The binder, a nanobody, covered a proline-rich loop and a neighbouring helix end on CowN, an N(2)-fixation sustaining protein from Cyanophyceae. All complexes described here were modelled, and the binding outcomes were predicted from them, not measured.

Target sequence: MSQQNINRYISFEGTDCEEKSCRIIDYIKQYIENPPHPSRWSNYFRDKLESSLALGQDELFVVCSQMNNVRSLFREYKNTEALNLLEQVEEDCC

Starting nanobody: EVQLVESGGGVVQPGGSLRLSCVASRITLSSDQMAWYRQTPGNQRDWLATIYSDGSTYYADSVKGRFTVSRDNAKNTVYLQMNSLRPEDTALYYCRDFFNGYWGQGTLVTVSS

In silico complex, binder last:
């Protein structure tokens, strides 16, 4: 009976940190490409995300290392759904 | 299919006023972020104004004080009130919803003496 191995795999997959962080990056890209209004936060992330991709950093690394700035971006654009997703990632994945 | 339809464009003299409308079908605007843009031939679309679901508004410096964005959720419509119009305001005017990314076909505003 190998319950421990099954539970460990299920627990890690249940958080789905990679998928959630990709969704957060998709929101950020949307705000870079077509900001609903110009802001310093969309400009900041335009430069920052380009730099991170050039360095080969993955999505979760970017989200966790930029958590407060991502939160500021989503607050600037009043995206409650993205803010809720960000809180899940901060709590479960960072 | 979601459609955004702009109307209210026309020809006005400098100093005149126009009110543009953007009516949406198949989406509810009250929970969306709505914006107005304009475009002249050979140029990118310029952002003018945005209204958020909480009623907050933002304006480009070039139109601040002259243009007012507003919404009527009961009519599923967003407006752009344009006052003190100038010849450089001549353009094709578009509305845009953020969450779905749709554009209208535009309504032409011509300001000429």
């Amino acid at each position: 009976m190998s319950q421990q191995n099954i539970n460990r795999y299920i627990s890690f997959e249940g958080t789905d940190c990679e998928e959630k962080s990709c969704r957060i990056i998709d929101y950020i890209k949307q705000y870079i490409e077509n900001p609903p209004h110009p802001s310093r936060w969309s400009n900041y992330f335009r430069d920052k995300l380009e730099s991170s991709l050039a360095l080969g950093q993955d999505e979760l690394f970017v989200v966790c290392s930029q958590m407060n700035n991502v939160r500021s971006l989503f607050r600037e654009y009043k995206n409650t759904e993205a803010l809720n997703l960000l809180e899940q990632v901060e709590e479960d994945c960072c | 299919e979601v459609q955004l339809v702009e109307s209210g464009g026309g020809v006005v003299q400098p100093g005149g006023s126009l009110r543009l409308s953007c009516v949406a079908s198949r989406i509810t605007l009250s929970s969306d972020q709505m914006a107005w843009y304009r475009q002249t031939p050979g140029n990118q679309r310029d952002w003018l104004a945005t209204i958020y679901s909480d009623g907050s508004t933002y304006y480009a410096d070039s139109v601040k004080g002259r243009f007012t964005v507003s919404r009527d959720n009961a009519k599923n419509t967003v407006y752009l009130q344009m006052n003190s119009l100038r010849p450089e305001d001549t353009a094709l005017y578009y509305c845009r919803d953020f969450f779905n990314g749709y554009w209208g076909q535009g309504t032409l505003v011509t300001v000429s003496s």

Numbering runs sequentially along each chain, not by an antibody scheme. The covered surface centred on the target's Asn34 to Pro38 and Tyr77 to Asn79. Each design altered the incumbent, the best binder so far, and was compared with it. Below, changed residues always belong to the binder, and the residues they touched to the target.

The first design combined Asp54Ser, Ser56Thr and Phe98Gln. In CDR2, Asp54 had rested against Lys78 and Ser56 had grazed it, while Phe98 in CDR3 had lain against Gln30, Tyr31 and Pro36. Predicted binding after these changes was much weaker. No reliable complex emerged, so reasons could only be inferred from the old contacts. Glutamine probably covered the proline less well than a flat ring, and serine gave up a negative charge beside the lysine.

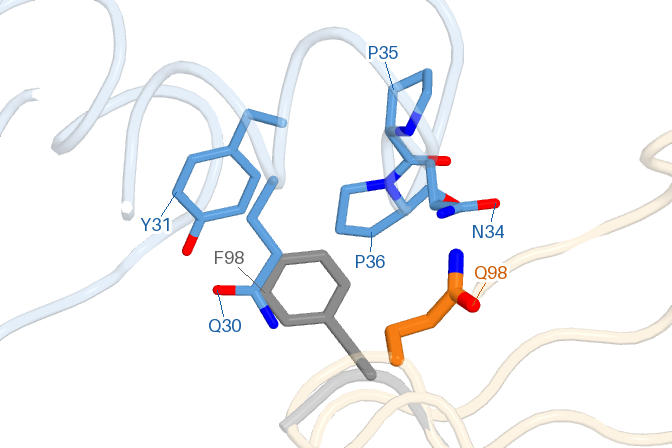
Phe98Gln near target Gln30, Tyr31 and Pro36, with the old side chain gray, the new one orange and target residues blue. The close-ups each come from a single predicted structure, whose polar contacts are dashed; a bond that most other predictions lack is treated as absent in the text.

Next came Tyr52Trp, Ser56Asp and Phe98Gly. Tyr52, in CDR2, had hydrogen-bonded to His37 and contacted Pro36, Tyr77 and Lys78; Ser56 had skimmed Lys78, and Phe98 had met Gln30, Tyr31 and Pro36. Once these were introduced, the modelled interaction weakened greatly. The binder's position became uncertain. Tryptophan may have fitted poorly between loop and helix, and glycine left no side chain at 98.

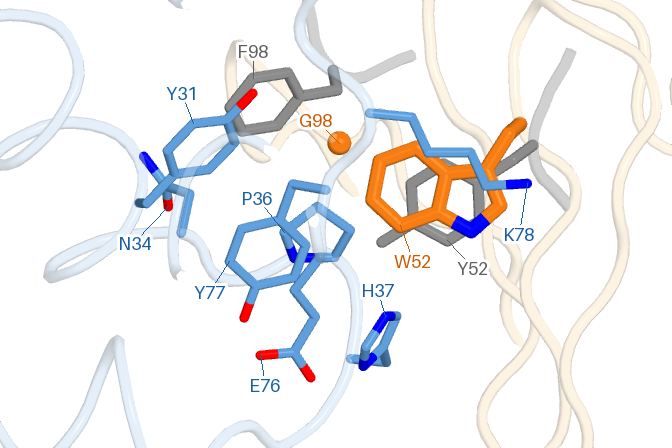
Tyr52Trp and Phe98Gly beside target Tyr31, Pro36, His37 and Tyr77.

Ala35Val, Tyr52Met and Arg96Ile followed. Ala35 had made no lasting contact, Tyr52 had bridged loop and helix, and Arg96 in CDR3 had leaned on Asn34. Compared with the incumbent, the set produced far looser predicted binding. The model settled on no arrangement, possibly because methionine lacked tyrosine's ring and hydroxyl.

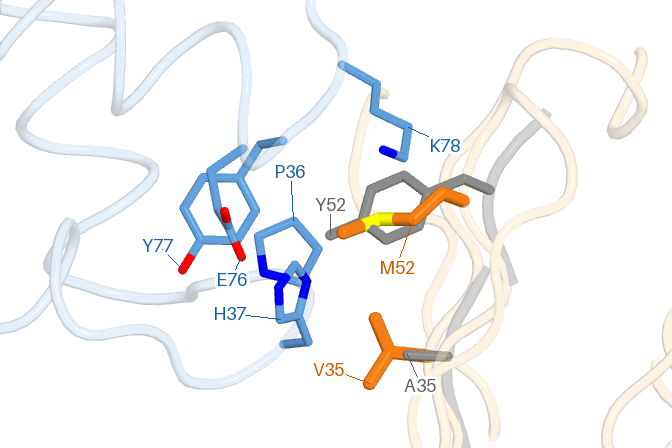
Tyr52Met and Ala35Val, shown with target Pro36, His37, Tyr77 and Lys78.

Another design carried Gln33Asp, Thr50Ile and Phe99Trp. Gln33 in CDR1 had hydrogen-bonded to the backbone of Tyr77, Thr50 in CDR2 had done so to that of Pro36, and Phe99 in CDR3 had touched Asn79. With these changes, the binder was expected to bind much less tightly. Its placement was unresolved. Isoleucine, though branched like threonine, had no hydroxyl to offer the proline's carbonyl, which may have mattered.

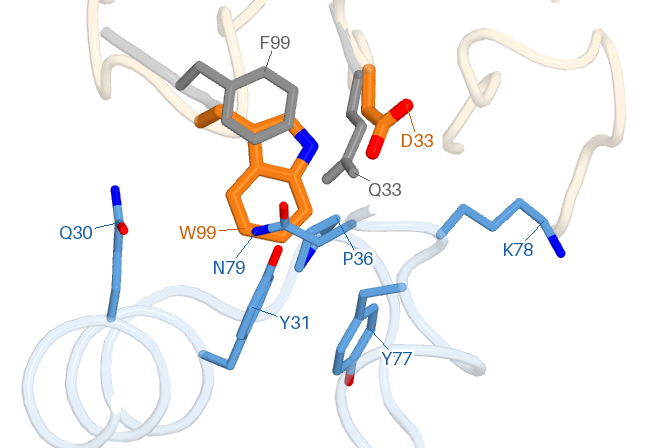
Phe99Trp and Gln33Asp near target Tyr77, Lys78 and Asn79.

Asp54Thr, Ser56Val and Tyr58Glu all lay in CDR2, where the first two positions had faced Lys78 and Tyr58 had rested on His37. Computed binding afterwards was far weaker. No trustworthy contacts could be read, but the histidine had lost an aromatic partner and the lysine a nearby acid, either a plausible cost.

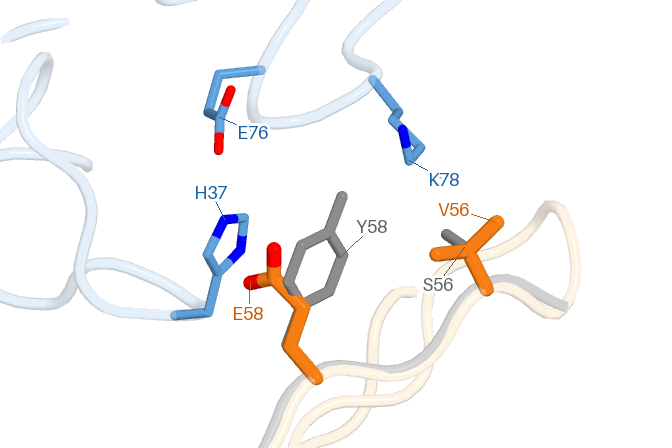
Tyr58Glu and Ser56Val beside target His37, Glu76 and Lys78.

Tyr52Phe, Asp54Ile and Phe98Tyr replaced the hydrogen-bond partner of His37, the acid beside Lys78 and the ring over Pro36. Once they were in place, the predicted interaction weakened sharply. The complex was poorly defined. Both aromatic swaps differed by only a hydroxyl, so these sites may be exacting, although losing Asp54 could equally have been responsible.

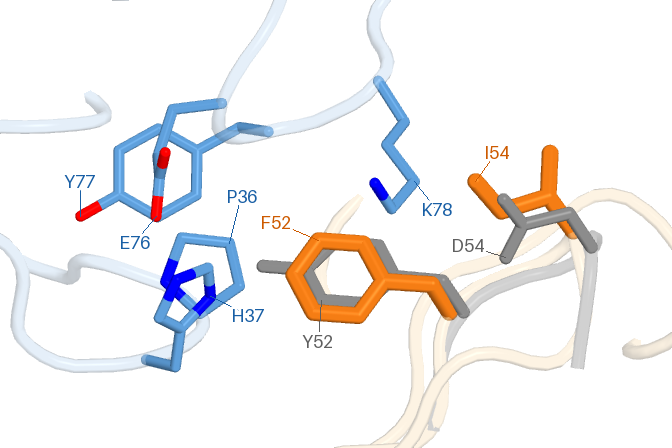
Tyr52Phe and Asp54Ile near target His37, Tyr77 and Lys78.

Tyr58Asp, Arg96Val and Phe99Tyr altered residues that had touched His37, Asn34 and Asn79, respectively. Relative to the incumbent, they gave much looser modelled binding. No dependable structure resulted. One candidate cause was the short aspartate, which could not cover the histidine as a ring had.

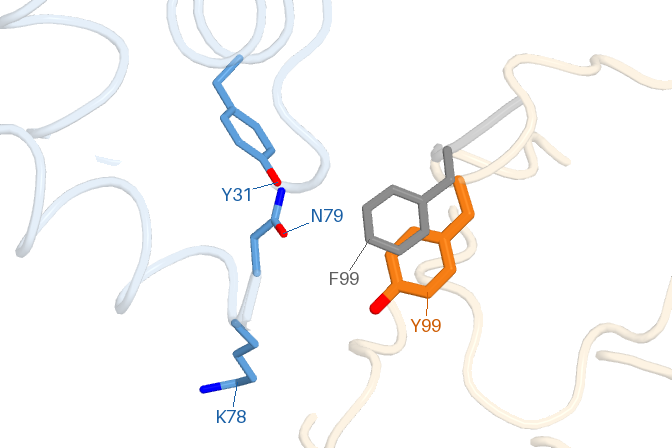
Phe99Tyr beside target Tyr31, Lys78 and Asn79.

In the design with Ala35Pro, Thr50Lys and Phe98Glu, Ala35 had lacked a steady partner, while the other two had both contacted Pro36. The binder was expected to hold far less tightly. The model could not place it with confidence. Charged groups probably suited the proline's surface poorly, and the new proline may have distorted the binder's own strand.

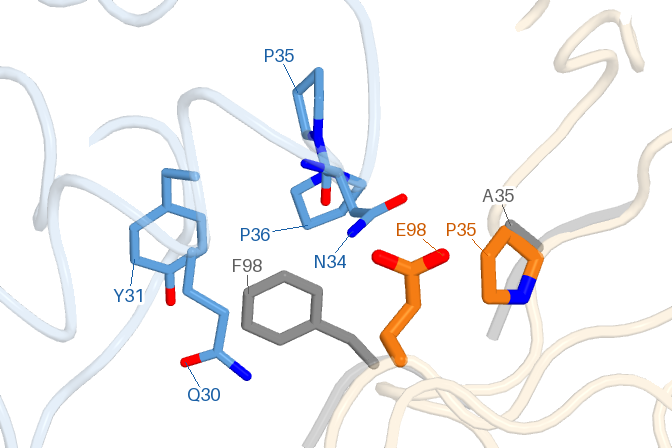
Phe98Glu and Ala35Pro, shown with target Tyr31, Asn34 and Pro36.

Ser56Asp, Arg96Val and Phe99Gly changed a glancing neighbour of Lys78 and the residues against Asn34 and Asn79. Predicted binding after these changes was about the same, and the incumbent stayed. Asp56 and Asp54 both formed salt bridges with Lys78, while Val96 and Gly99 made no lasting contact. Phe98 gained Asn34 but left Gln30 and Tyr31, and Tyr52 left Pro36. The charge pairing may have offset these losses; the original side chains at 96 and 99 appeared dispensable.

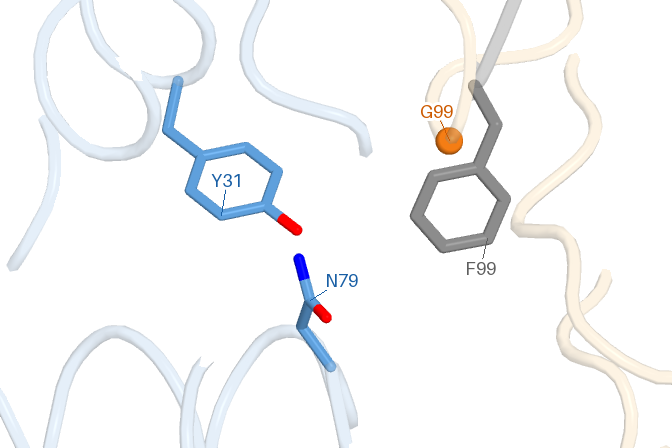
Phe99Gly near target Tyr31 and Asn79.

Gln33Met, Tyr52Glu and Tyr58Gln then replaced the partner of the Tyr77 backbone and both tyrosines at His37. Once they were introduced, the computed interaction weakened greatly. No clear binding mode remained, perhaps because flexible polar chains could not enclose the histidine as the rings had.

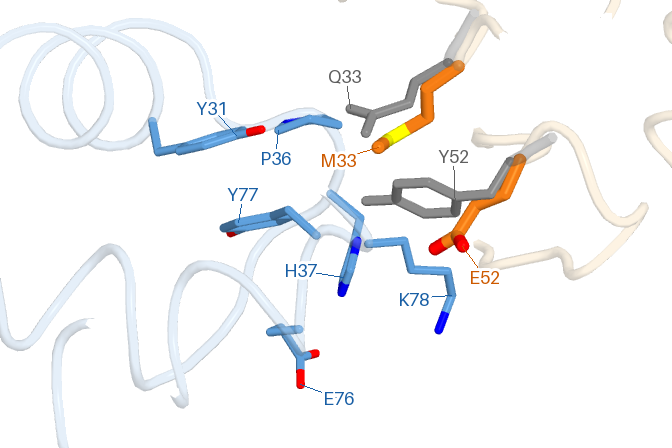
Tyr52Glu and Gln33Met beside target Pro36, His37 and Tyr77.

Thr50Trp, Tyr58His and Arg96Ser affected the contacts with Pro36, His37 and Asn34, respectively. Against the incumbent, this combination produced far looser predicted binding. Its docking was uncertain. Tryptophan was probably too bulky where threonine had approached the target's backbone.

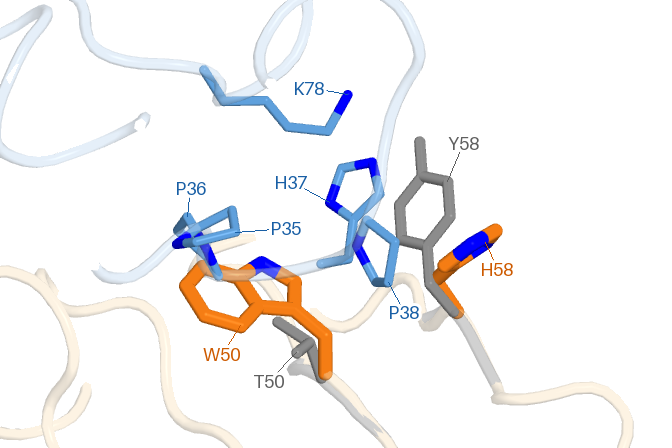
Thr50Trp and Tyr58His near target Pro36, His37 and Pro38.

Thr50Tyr, Arg96His and Phe98Asn replaced the residues flanking Pro36 and the one against Asn34. With them, the binder was expected to bind much less tightly. No credible complex was found. Tyrosine's hydroxyl likely reached too far to mimic threonine's, and asparagine offered little nonpolar surface.

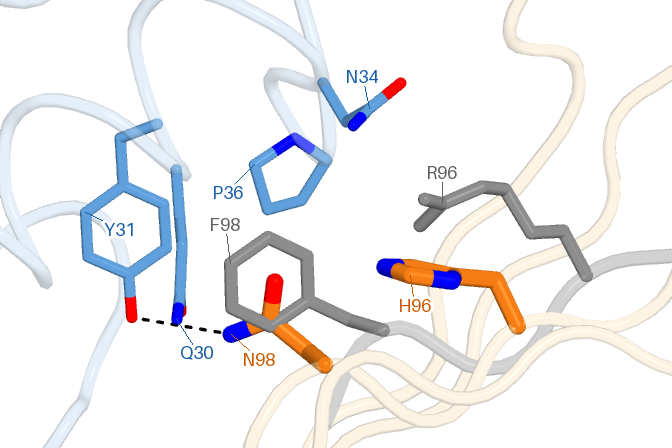
Phe98Asn and Arg96His beside target Tyr31, Asn34 and Pro36.

The next design brought Gln33Val, Ser53Ala and Tyr58Phe. Gln33 had bonded to the Tyr77 backbone, Ser53 in CDR2 had had no steady partner, and Tyr58 had lain on His37. Predicted binding after these changes was much stronger, and this design became the incumbent. The binder shifted: Val33 met Pro36, Phe58 stayed on His37, and Ala53 remained out of contact. Asp54 gained a salt bridge to Lys78 and Arg96 a hydrogen bond to Asn34, while Tyr52 left Pro36 and Phe98 left Gln30 and Tyr31. A compact nonpolar valine may have let the loop seat better, and position 58 evidently did not need its hydroxyl, but no single change could be credited.

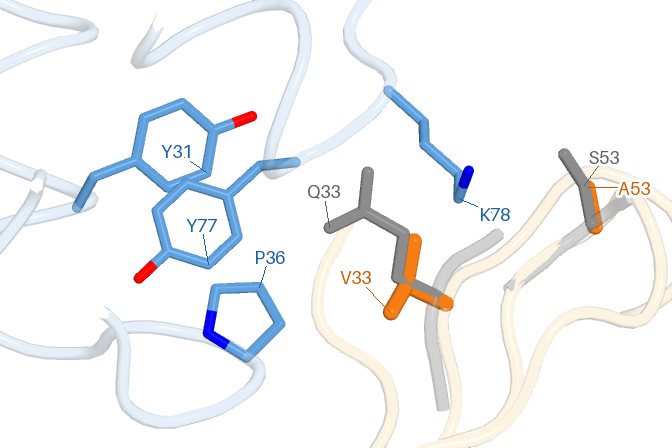
Gln33Val and Ser53Ala near target Pro36, Tyr77 and Lys78.

Ser56Asp, Arg96Tyr and Phe99Asn were made on that background. Ser56 had brushed Lys78, Arg96 had hydrogen-bonded to Asn34, and Phe99 no longer had a steady partner. Once these were introduced, the modelled interaction strengthened, and all three were carried forward. Asp56 formed a salt bridge with Lys78, Tyr96 only grazed Asn34, and Asn99 made no lasting contact. The binder's framework Tyr37 now hydrogen-bonded to Asn34. The second acid probably helped, with Tyr37 making up for the arginine's lost bond, though neither effect was isolated.

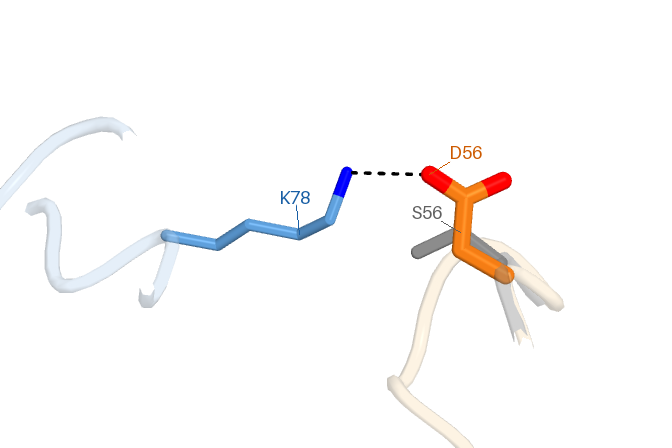
Ser56Asp beside target Lys78.

Tyr52Leu, Phe58Trp and Tyr96Arg came next. Tyr52 had bonded to His37 and touched Tyr77 and Lys78, Phe58 had covered His37, and Tyr96 had skimmed Asn34. Compared with the new incumbent, they produced far looser predicted binding. The complex could not be modelled reliably. Arginine had been accommodated at 96 before, so suspicion fell on leucine's missing ring and hydroxyl or on tryptophan's bulk.

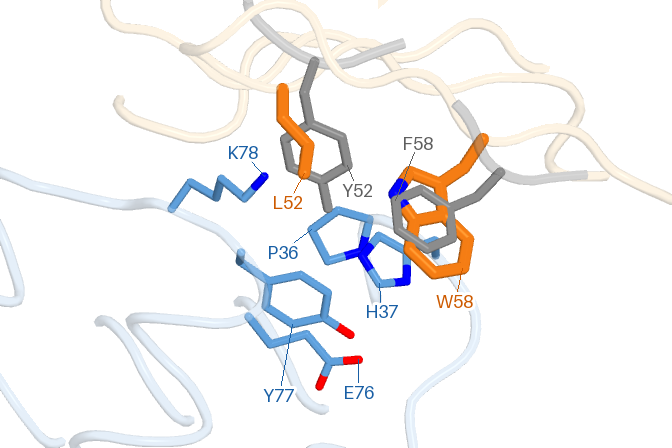
Tyr52Leu and Phe58Trp near target His37, Tyr77 and Lys78.

Tyr52Glu, Phe58Arg and Tyr96Leu also replaced the rings around His37 and the light contact with Asn34. With these changes, the binder was expected to bind far less tightly. Its position was again unclear, plausibly because charged chains could not reproduce the aromatic surface around the histidine.

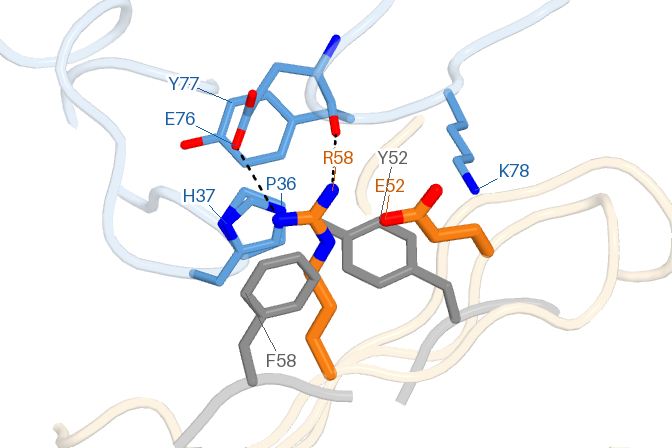
Tyr52Glu and Phe58Arg beside target His37, Glu76 and Lys78.

The best design overall carried Gln33Val, Ser53Ala, Ser56Asp, Tyr58Phe, Arg96Tyr and Phe99Asn. It was predicted to bind far better than the starting nanobody, with moderate confidence in its interface.

Final nanobody: EVQLVESGGGVVQPGGSLRLSCVASRITLSSDVMAWYRQTPGNQRDWLATIYADGDTFYADSVKGRFTVSRDNAKNTVYLQMNSLRPEDTALYYCYDFNNGYWGQGTLVTVSS

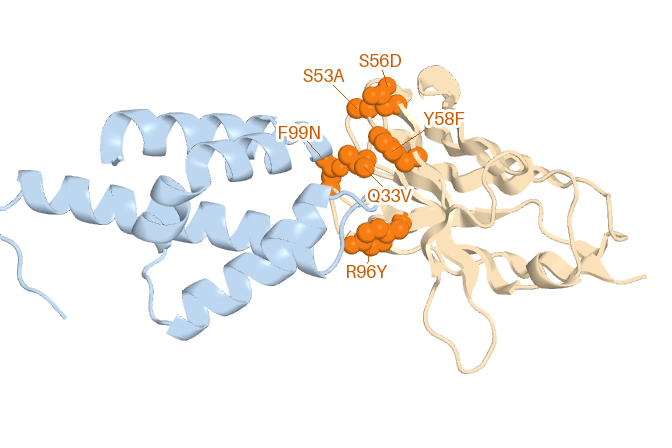
The whole final complex, with the target pale blue, the binder pale orange and side chains that differ from the start as orange spheres.

For this target, the predictions favored a binder that enclosed the proline-rich loop and paired acids with the nearby lysine. The binder's Thr50 and framework Trp47 hydrogen-bonded to the backbone of target Pro36, and Phe98 covered target Asn34 to Pro36. Around target His37, the preferred residues were tyrosine at 52, with its hydrogen bond, and phenylalanine at 58. Aspartates at 54 and 56 suited target Lys78, and the binder's Tyr37 supplied a polar partner for target Asn34. Positions 96 and 99 were more permissive, and valine at 33 accompanied the largest gain, though its contact did not persist in the final model.

The predictions argued against bulky or hydroxyl-free residues at 50, any tested replacement of Tyr52 or Phe98, loss of the acid at 54, and charged, polar or oversized substitutes for the ring at 58. Because every change came with others, these cautions rest on recurring patterns, not on isolated effects.